Biochemist: The target is PurS, a subunit of phosphoribosylformylglycinamidine synthase from Chitinophagaceae.

Target sequence: MTYTVQVKVMPLKELLDPQGKAVMGGLQNLGLGNIQDVRVGKNITLQVEANTPDQAKAIAEEASKKLLANPVMEYFEVVIS

Starting minibinder sequence: SDYDELSIEALEVKLMLNADDVRNYEDGLRGARRGEPDERRARRQLRMAERSFDEALRVYRRKAQ

This is the structural model for those sequences.
Amino acid sequence: MTYTVQVKVMPLKELLDPQGKAVMGGLQNLGLGNIQDVRVGKNITLQVEANTPDQAKAIAEEASKKLLANPVMEYFEVVIS
Amino acid sequence: SDYDELSIEALEVKLMLNADDVRNYEDGLRGARRGEPDERRARRQLRMAERSFDEALRVYRRKAQ
């Protein structure tokens, strides 16, 4: 069975997010100064063939650890829709 | 991450992803004000991205020989 799995990859919370800072600055220049913090990540949608949702999640986690995220600088979250 | 487990083709993808990270953190350092705490953090994070790229490149070159 094919499962749709979302992998969200974000910069580690303790690290600066340069793209987030640039976006925040742009929003402030548009007059949206009430937005105080912006963090930008990737949402990666996978189609995973598996027997169960738990198996599909485990496959997506392995892909994330091996390729999709750099654990030195990023964390990931796997969500099945 | 253990780059040694990746195929040559997967390492090419990893190199592309890590290169994008280096560019992102280079831009972050350019935007940091000189002498501010953010400059030191931005410089450290650029080095982390560069180290990740260099590690992937070393493994790629070894496998491509």

Structural biologist: All the structures and binding effects we discuss are computed predictions, not measurements.

Biochemist: What happens with Val13→Met in the binder's first helix and Met48→Phe in its second?

Structural biologist: Predicted binding is far weaker. In the parent, meaning the best design so far, Val13 rests against the target's Leu67, and Met48 against its Leu15, Val72 and Met73. The mutant cannot be placed reliably on the target. Larger side chains may fit these hydrophobic spots poorly, but either mutation could be responsible.

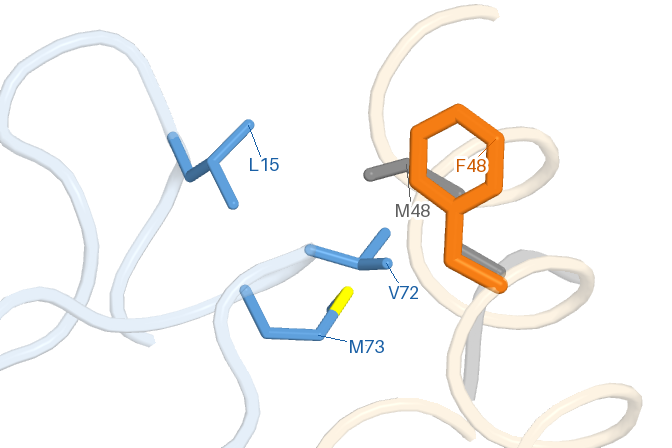
Met48→Phe is shown with the old side chain in gray, the new one in orange, and target residues Leu15, Val72 and Met73 in blue. These views use one predicted model apiece and draw its polar contacts as dashes; the discussion ignores those that don't recur across predictions.

Biochemist: And Ala10→Asp in the first helix, with Ser52→Asn in the second?

Structural biologist: That mutant ranks far worse. The parent's Ala10 grazes target Leu67, and its Ser52 hydrogen-bonds to target Asn70. A charge beside leucine or a disturbed hydrogen bond could be costly, though the mutant's modelled position is too uncertain to tell.

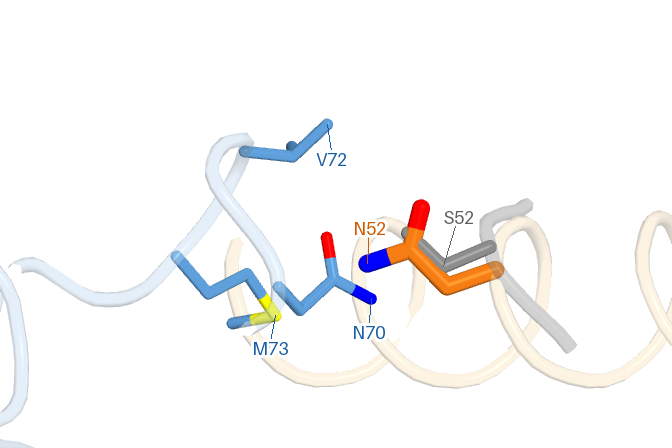
Ser52→Asn is shown with target Asn70, Val72 and Met73.

Biochemist: What about Gly28→Met alone, in the first helix?

Structural biologist: Predicted affinity is about the same, so the parent stays. Glycine hardly reaches target Pro18, whereas methionine lies against the target's Leu16, Pro18 and Lys21. Binder Tyr25 also gains a hydrogen bond to the backbone of target Leu16. The added contact brings no evident benefit.

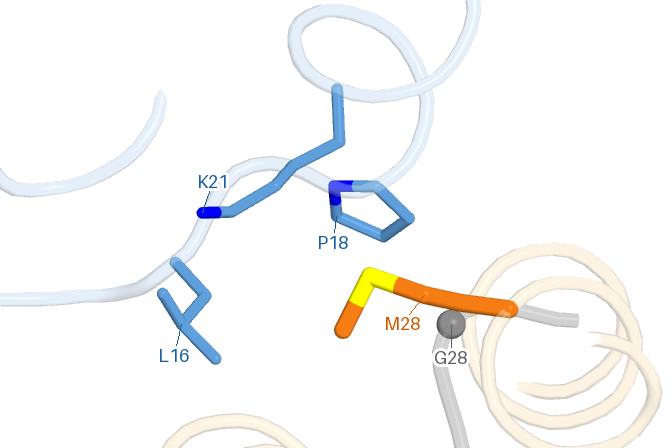
Gly28→Met appears beside target Leu16, Pro18 and Lys21.

Biochemist: How does Ser1→Val in the N-terminal loop fare, with Lys14→Leu in the first helix?

Structural biologist: It comes out behind in the prediction. Binder residue 1 shifts from the target's Pro71 to its Lys65 and Lys66. Leucine keeps lysine's contact with target Leu67, but the hydrogen bonds to the target backbone at Leu67 and Ala69 disappear. A leucine side chain cannot donate such bonds, which plausibly explains the loss, although the loop mutation may contribute.

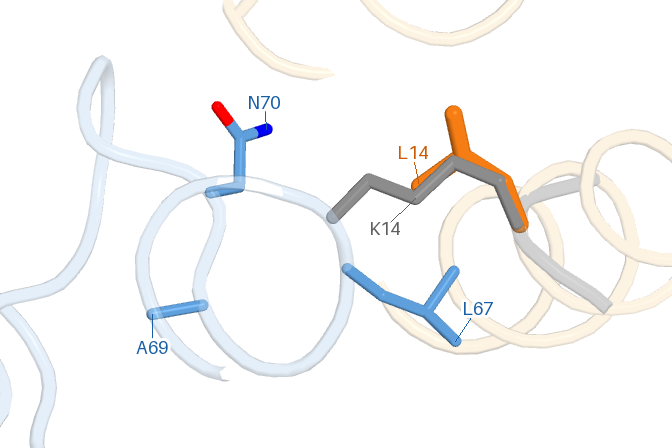
Lys14→Leu is drawn with target Leu67, Ala69 and Asn70.

Biochemist: What of Glu5→Trp in the loop and Asn24→His in the first helix?

Structural biologist: Predicted affinity is lower. The parent's Glu5 forms a salt bridge with target Lys66, and its Asn24 sits against target Pro18. Tryptophan cannot supply that negative charge, but without a dependable structure for the mutant complex, this is only a possible cause.

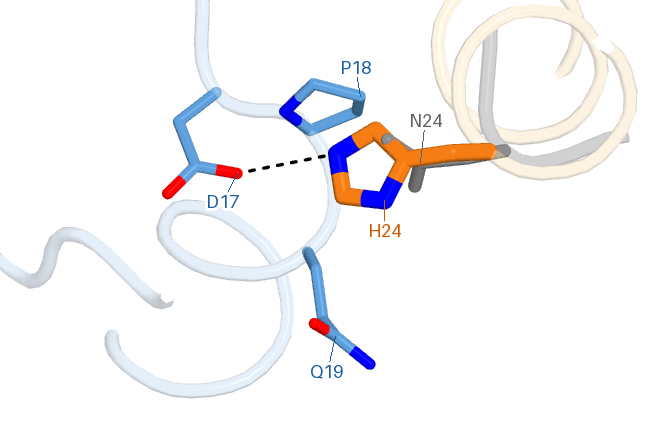
Asn24→His is shown near target Asp17, Pro18 and Gln19.

Biochemist: What does Asn18→Tyr do, in the first helix?

Structural biologist: Predicted binding is stronger, and this mutant becomes the parent. Asparagine only brushes target Asn70, while tyrosine packs against it. The gain belongs to this single mutation, probably because the broad ring reaches a surface that the shorter side chain leaves mostly uncovered.

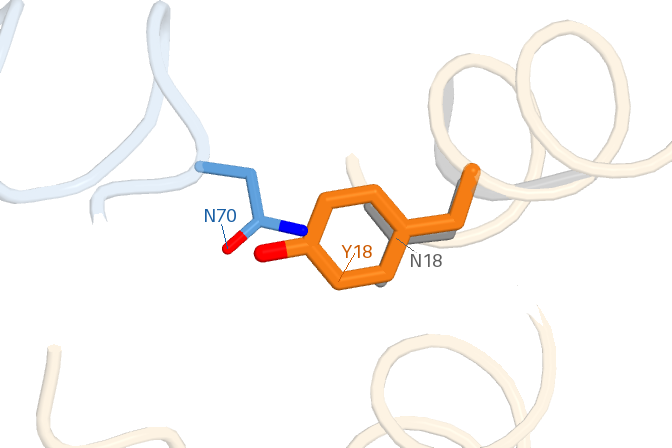
Asn18→Tyr appears with target Asn70.

Biochemist: And Leu17→Ile in the first helix, with Arg41→Glu in the second?

Structural biologist: The mutant ranks worse than the new parent. Either side chain at binder position 17 makes only glancing contact with the target's Lys42 and Leu67. Binder Arg41 lies along target Leu16, whereas the shorter glutamate just skims the target's Leu15 and Leu16. Lost packing or the reversed charge may matter, as may isoleucine's poorer fit in a helix.

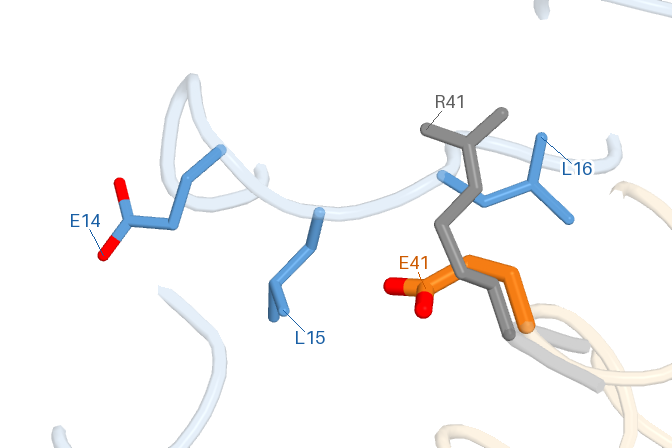
Arg41→Glu is shown with target Glu14, Leu15 and Leu16.

Biochemist: How about Ala10→Asp with Leu17→Met, both in the first helix?

Structural biologist: By the model, this mutant is far less likely to bind. Methionine exchanges leucine's light contacts for packing against target Leu68, while aspartate, like alanine, only grazes target Leu67. Those contacts don't explain so large a drop. Both mutants containing Ala10→Asp fall far behind, so I suspect the charge beside a hydrophobic residue, but neither isolates it.

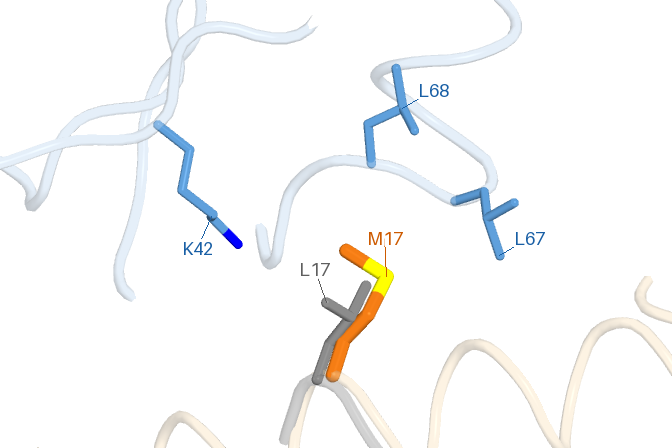
Leu17→Met is drawn beside target Lys42, Leu67 and Leu68.

Biochemist: What comes of Val13→Phe and Asp21→Ser, in that same helix?

Structural biologist: The prediction is essentially level, and the parent is kept. Phenylalanine loses valine's steady contact with target Leu67. Serine removes a negative charge near target Glu74 and lightly touches target Met73. Elsewhere, binder Glu5 gains a salt bridge to target Lys66, and binder Asn24 a hydrogen bond to the backbone of target Gln19. Gains and losses may cancel.

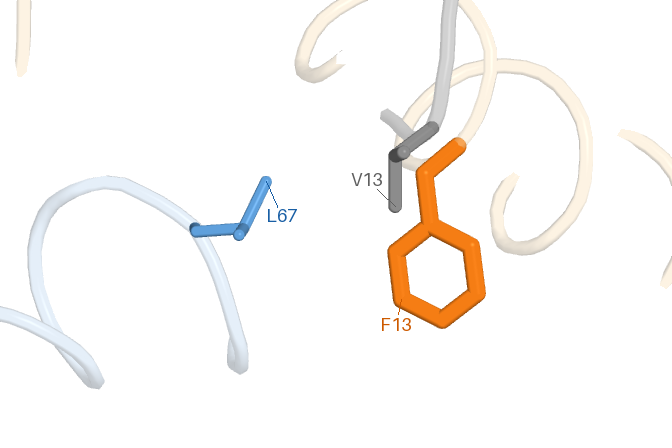
Val13→Phe is shown with target Leu67.

Biochemist: And Ser1→Asp in the loop, with Asn24→Val in the first helix?

Structural biologist: Predicted binding hardly changes, so neither is carried forward. In this parent Ser1 has no persistent partner, while aspartate meets target Pro71. Valine settles against target Gln19, where asparagine only skims that residue and the neighbouring Pro18. These closer contacts seem to add little overall.

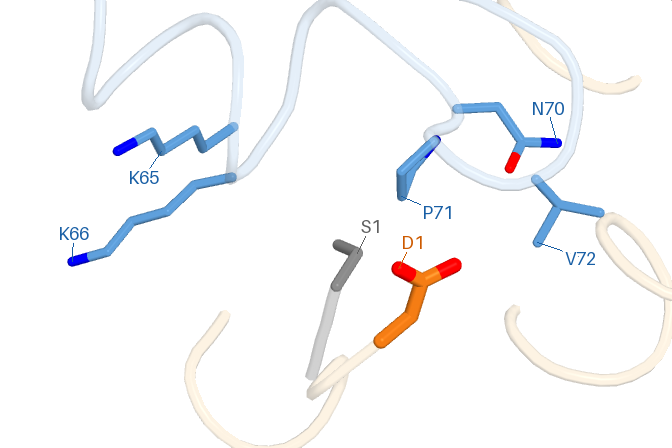
Ser1→Asp appears with target Lys65, Lys66, Asn70, Pro71 and Val72.

Biochemist: What about Tyr25→Phe, in the first helix?

Structural biologist: Predicted affinity is lower. Both rings lie against the target's Pro18 and Met73, so the packing contacts don't account for it. The only chemical difference is the hydroxyl, which suggests that this polar group is useful here.

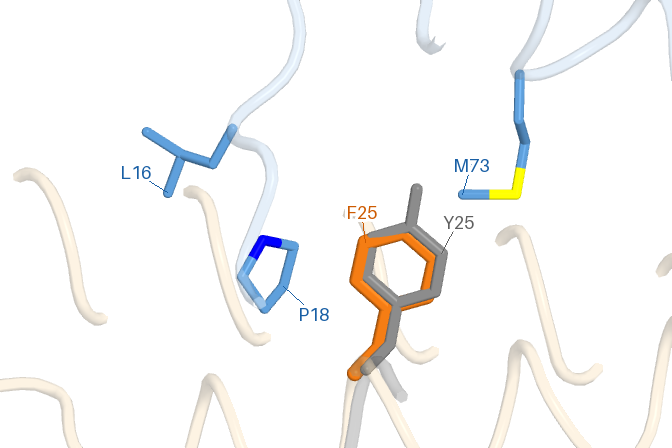
Tyr25→Phe is drawn with target Leu16, Pro18 and Met73.

Biochemist: How do Asp21→Asn in the first helix and Gln45→Glu in the second fare?

Structural biologist: They come out ahead in the prediction, and both enter the parent. Aspartate puts a negative charge near target Glu74, whereas neutral asparagine hydrogen-bonds to the target's Glu74 and Asn70. Binder Glu45 keeps glutamine's packing against target Leu15 and Leu16 and its hydrogen bond to the latter's backbone.

Elsewhere, binder Asp20 gains a salt bridge to target Lys42, and binder Asn24 and Tyr25 bond to the target backbone at Gln19 and Leu16, respectively. Hydrogen bonds from binder Lys14 to the backbone of target Ala69, and from binder Ser52 to target Asn70, are lost. Replacing repulsion with hydrogen bonding is an appealing explanation, but the two mutations aren't separated.

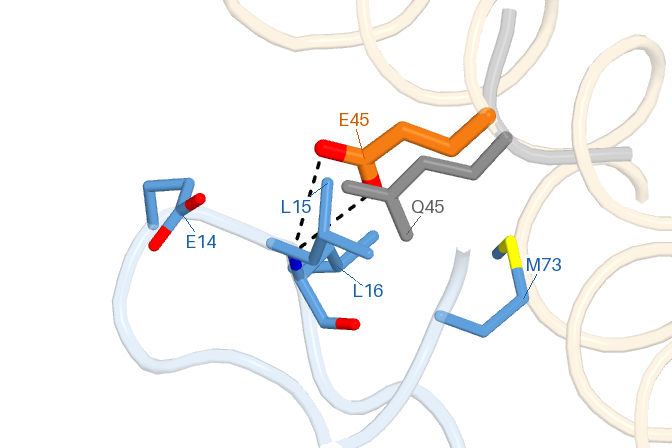
Gln45→Glu is shown with target Glu14, Leu15, Leu16 and Met73.

Biochemist: What happens with Asp2→Ser in the loop and Gly28→Ala in the first helix?

Structural biologist: Predicted binding is weaker. Binder residue 2 has no lasting target contact in either form. Alanine sits more fully against target Pro18 than glycine does, but binder Asn24 loses its hydrogen bond to the backbone of target Gln19. Simple crowding is doubtful, since the larger methionine is tolerated here in the starting design.

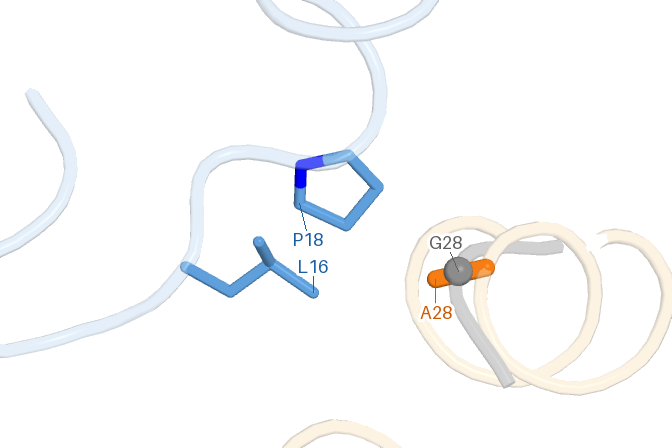
Gly28→Ala appears beside target Leu16 and Pro18.

Biochemist: And Asp20→Glu in the first helix, with Asp38→Glu in the second?

Structural biologist: Predicted affinity is higher, making this the new parent. The salt bridges keep their partners: binder residue 20 with target Lys42, and binder residue 38 with target Lys21. Glutamate's extra methylene may let the same charge reach a lysine more comfortably, at one site or both.

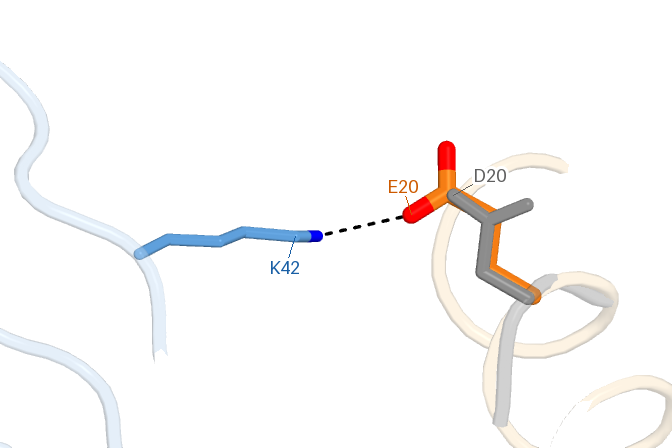
Asp20→Glu is drawn with target Lys42.

Biochemist: What do Asp2→Ser and Gly28→Ala do on this parent?

Structural biologist: The mutant again ranks worse. Binder residue 2 still has no stable partner, and alanine again meets target Pro18. Binder Asn24 now rests against target Gln19 but loses the backbone hydrogen bond, and binder Asn21 loses its bonds to the target's Asn70 and Glu74. The pair seems to unsettle polar contacts along the first helix.

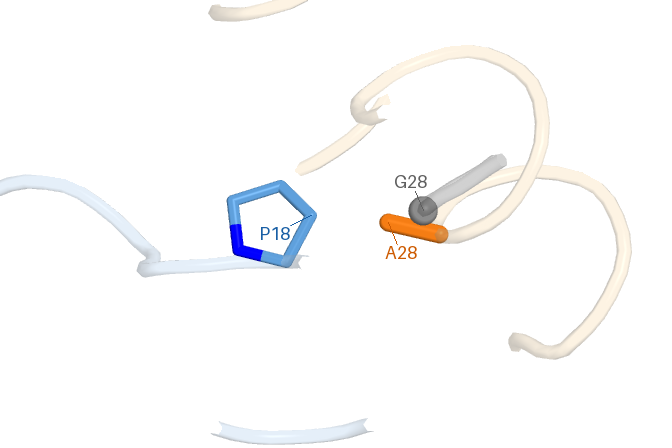
Gly28→Ala is shown with target Pro18.

Biochemist: How about Leu17→Ala in the first helix and Ser52→Leu in the second?

Structural biologist: Predicted binding is much weaker. Alanine gives up light contacts with the target's Lys42, Leu67 and Leu68. Serine only brushes target Asn70 and Val72, while the new leucine presses against target Val72 and Met73. Meanwhile, binder Met48 loses contact with that valine, and binder Asn21 loses its bonds to target Asn70 and Glu74. The added bulk may displace useful neighbours, though shortening binder residue 17 could also hurt.

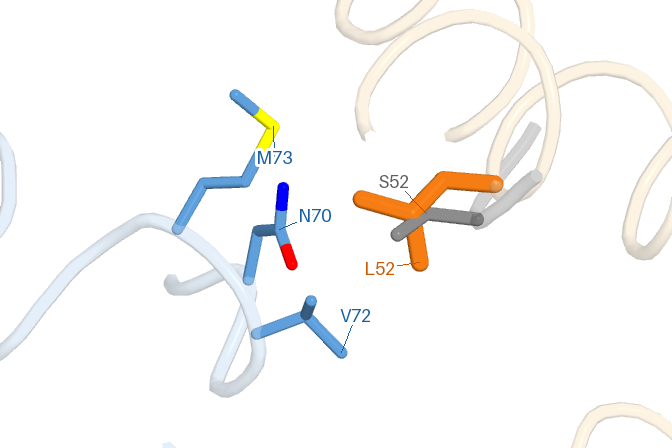
Ser52→Leu appears with target Asn70, Val72 and Met73.

Biochemist: And Tyr3→Phe, in the loop?

Structural biologist: It ranks about the same, so the parent stays. Neither ring makes sustained contact with the target, which is probably why this hydroxyl is dispensable.

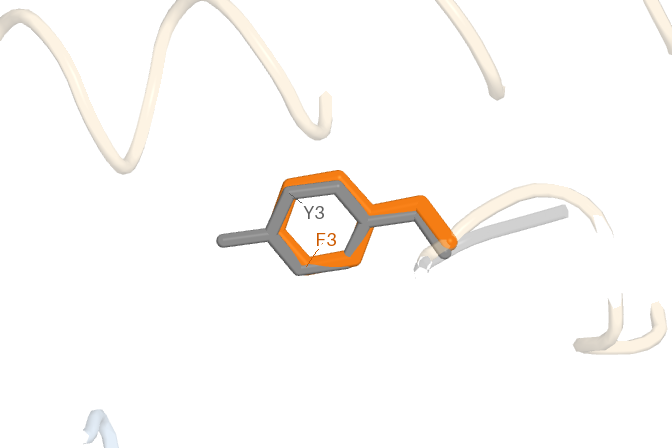
Tyr3→Phe is shown with no target residue close enough to draw.

Biochemist: Which design is best overall?

Structural biologist: The one carrying Asn18→Tyr, Asp20→Glu, Asp21→Asn, Asp38→Glu and Gln45→Glu. It ranks far better than the starting design, and its interface is predicted with confidence.

Final sequence: SDYDELSIEALEVKLMLYAENVRNYEDGLRGARRGEPEERRARRELRMAERSFDEALRVYRRKAQ

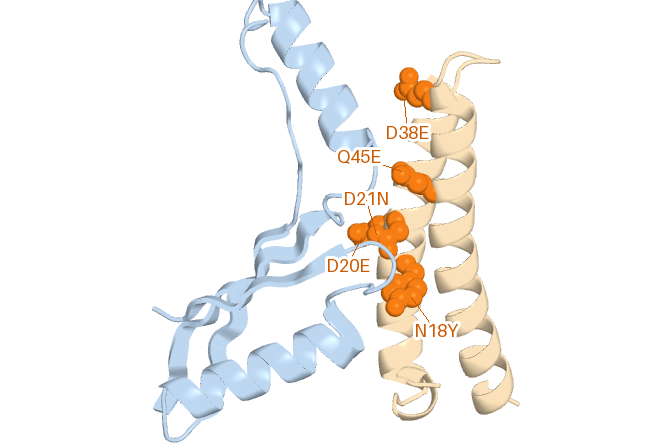
The final complex is shown with the target in pale blue, the binder in pale orange, and side chains that differ from the start as orange spheres.

Biochemist: So what does this target want from a binder?

Structural biologist: The predictions favor hydrophobic packing supported by well-matched polar groups. In the binder's first helix, Val13 covers target Leu67, Tyr18 lies against target Asn70, and Tyr25 meets target Pro18 and Met73. Single mutations support tyrosine at both positions. In the second helix, Met48 covers the target's Leu15, Val72 and Met73, with the binder's small Ala49 alongside.

The favored design also hydrogen-bonds to the target's backbone: binder Lys14 to target Lys66 and Leu67, binder Asn24 to target Gln19, binder Tyr25 and Glu45 to target Leu16, and binder Arg41 to target Glu14. Glutamates at binder positions 20 and 38 pair with the target's Lys42 and Lys21, and a neutral amide at binder position 21 bonds to its Asn70 and Glu74.

On the binder, the predictions disfavor removing the Tyr25 hydroxyl. With less certainty, because these mutations come in pairs, they also argue against aspartate at 10, alanine at 28, bulkier residues at 48 or 52, and replacing Lys14 or Arg41. Extra packing does not reliably raise predicted affinity, especially when existing hydrogen bonds are lost along the way.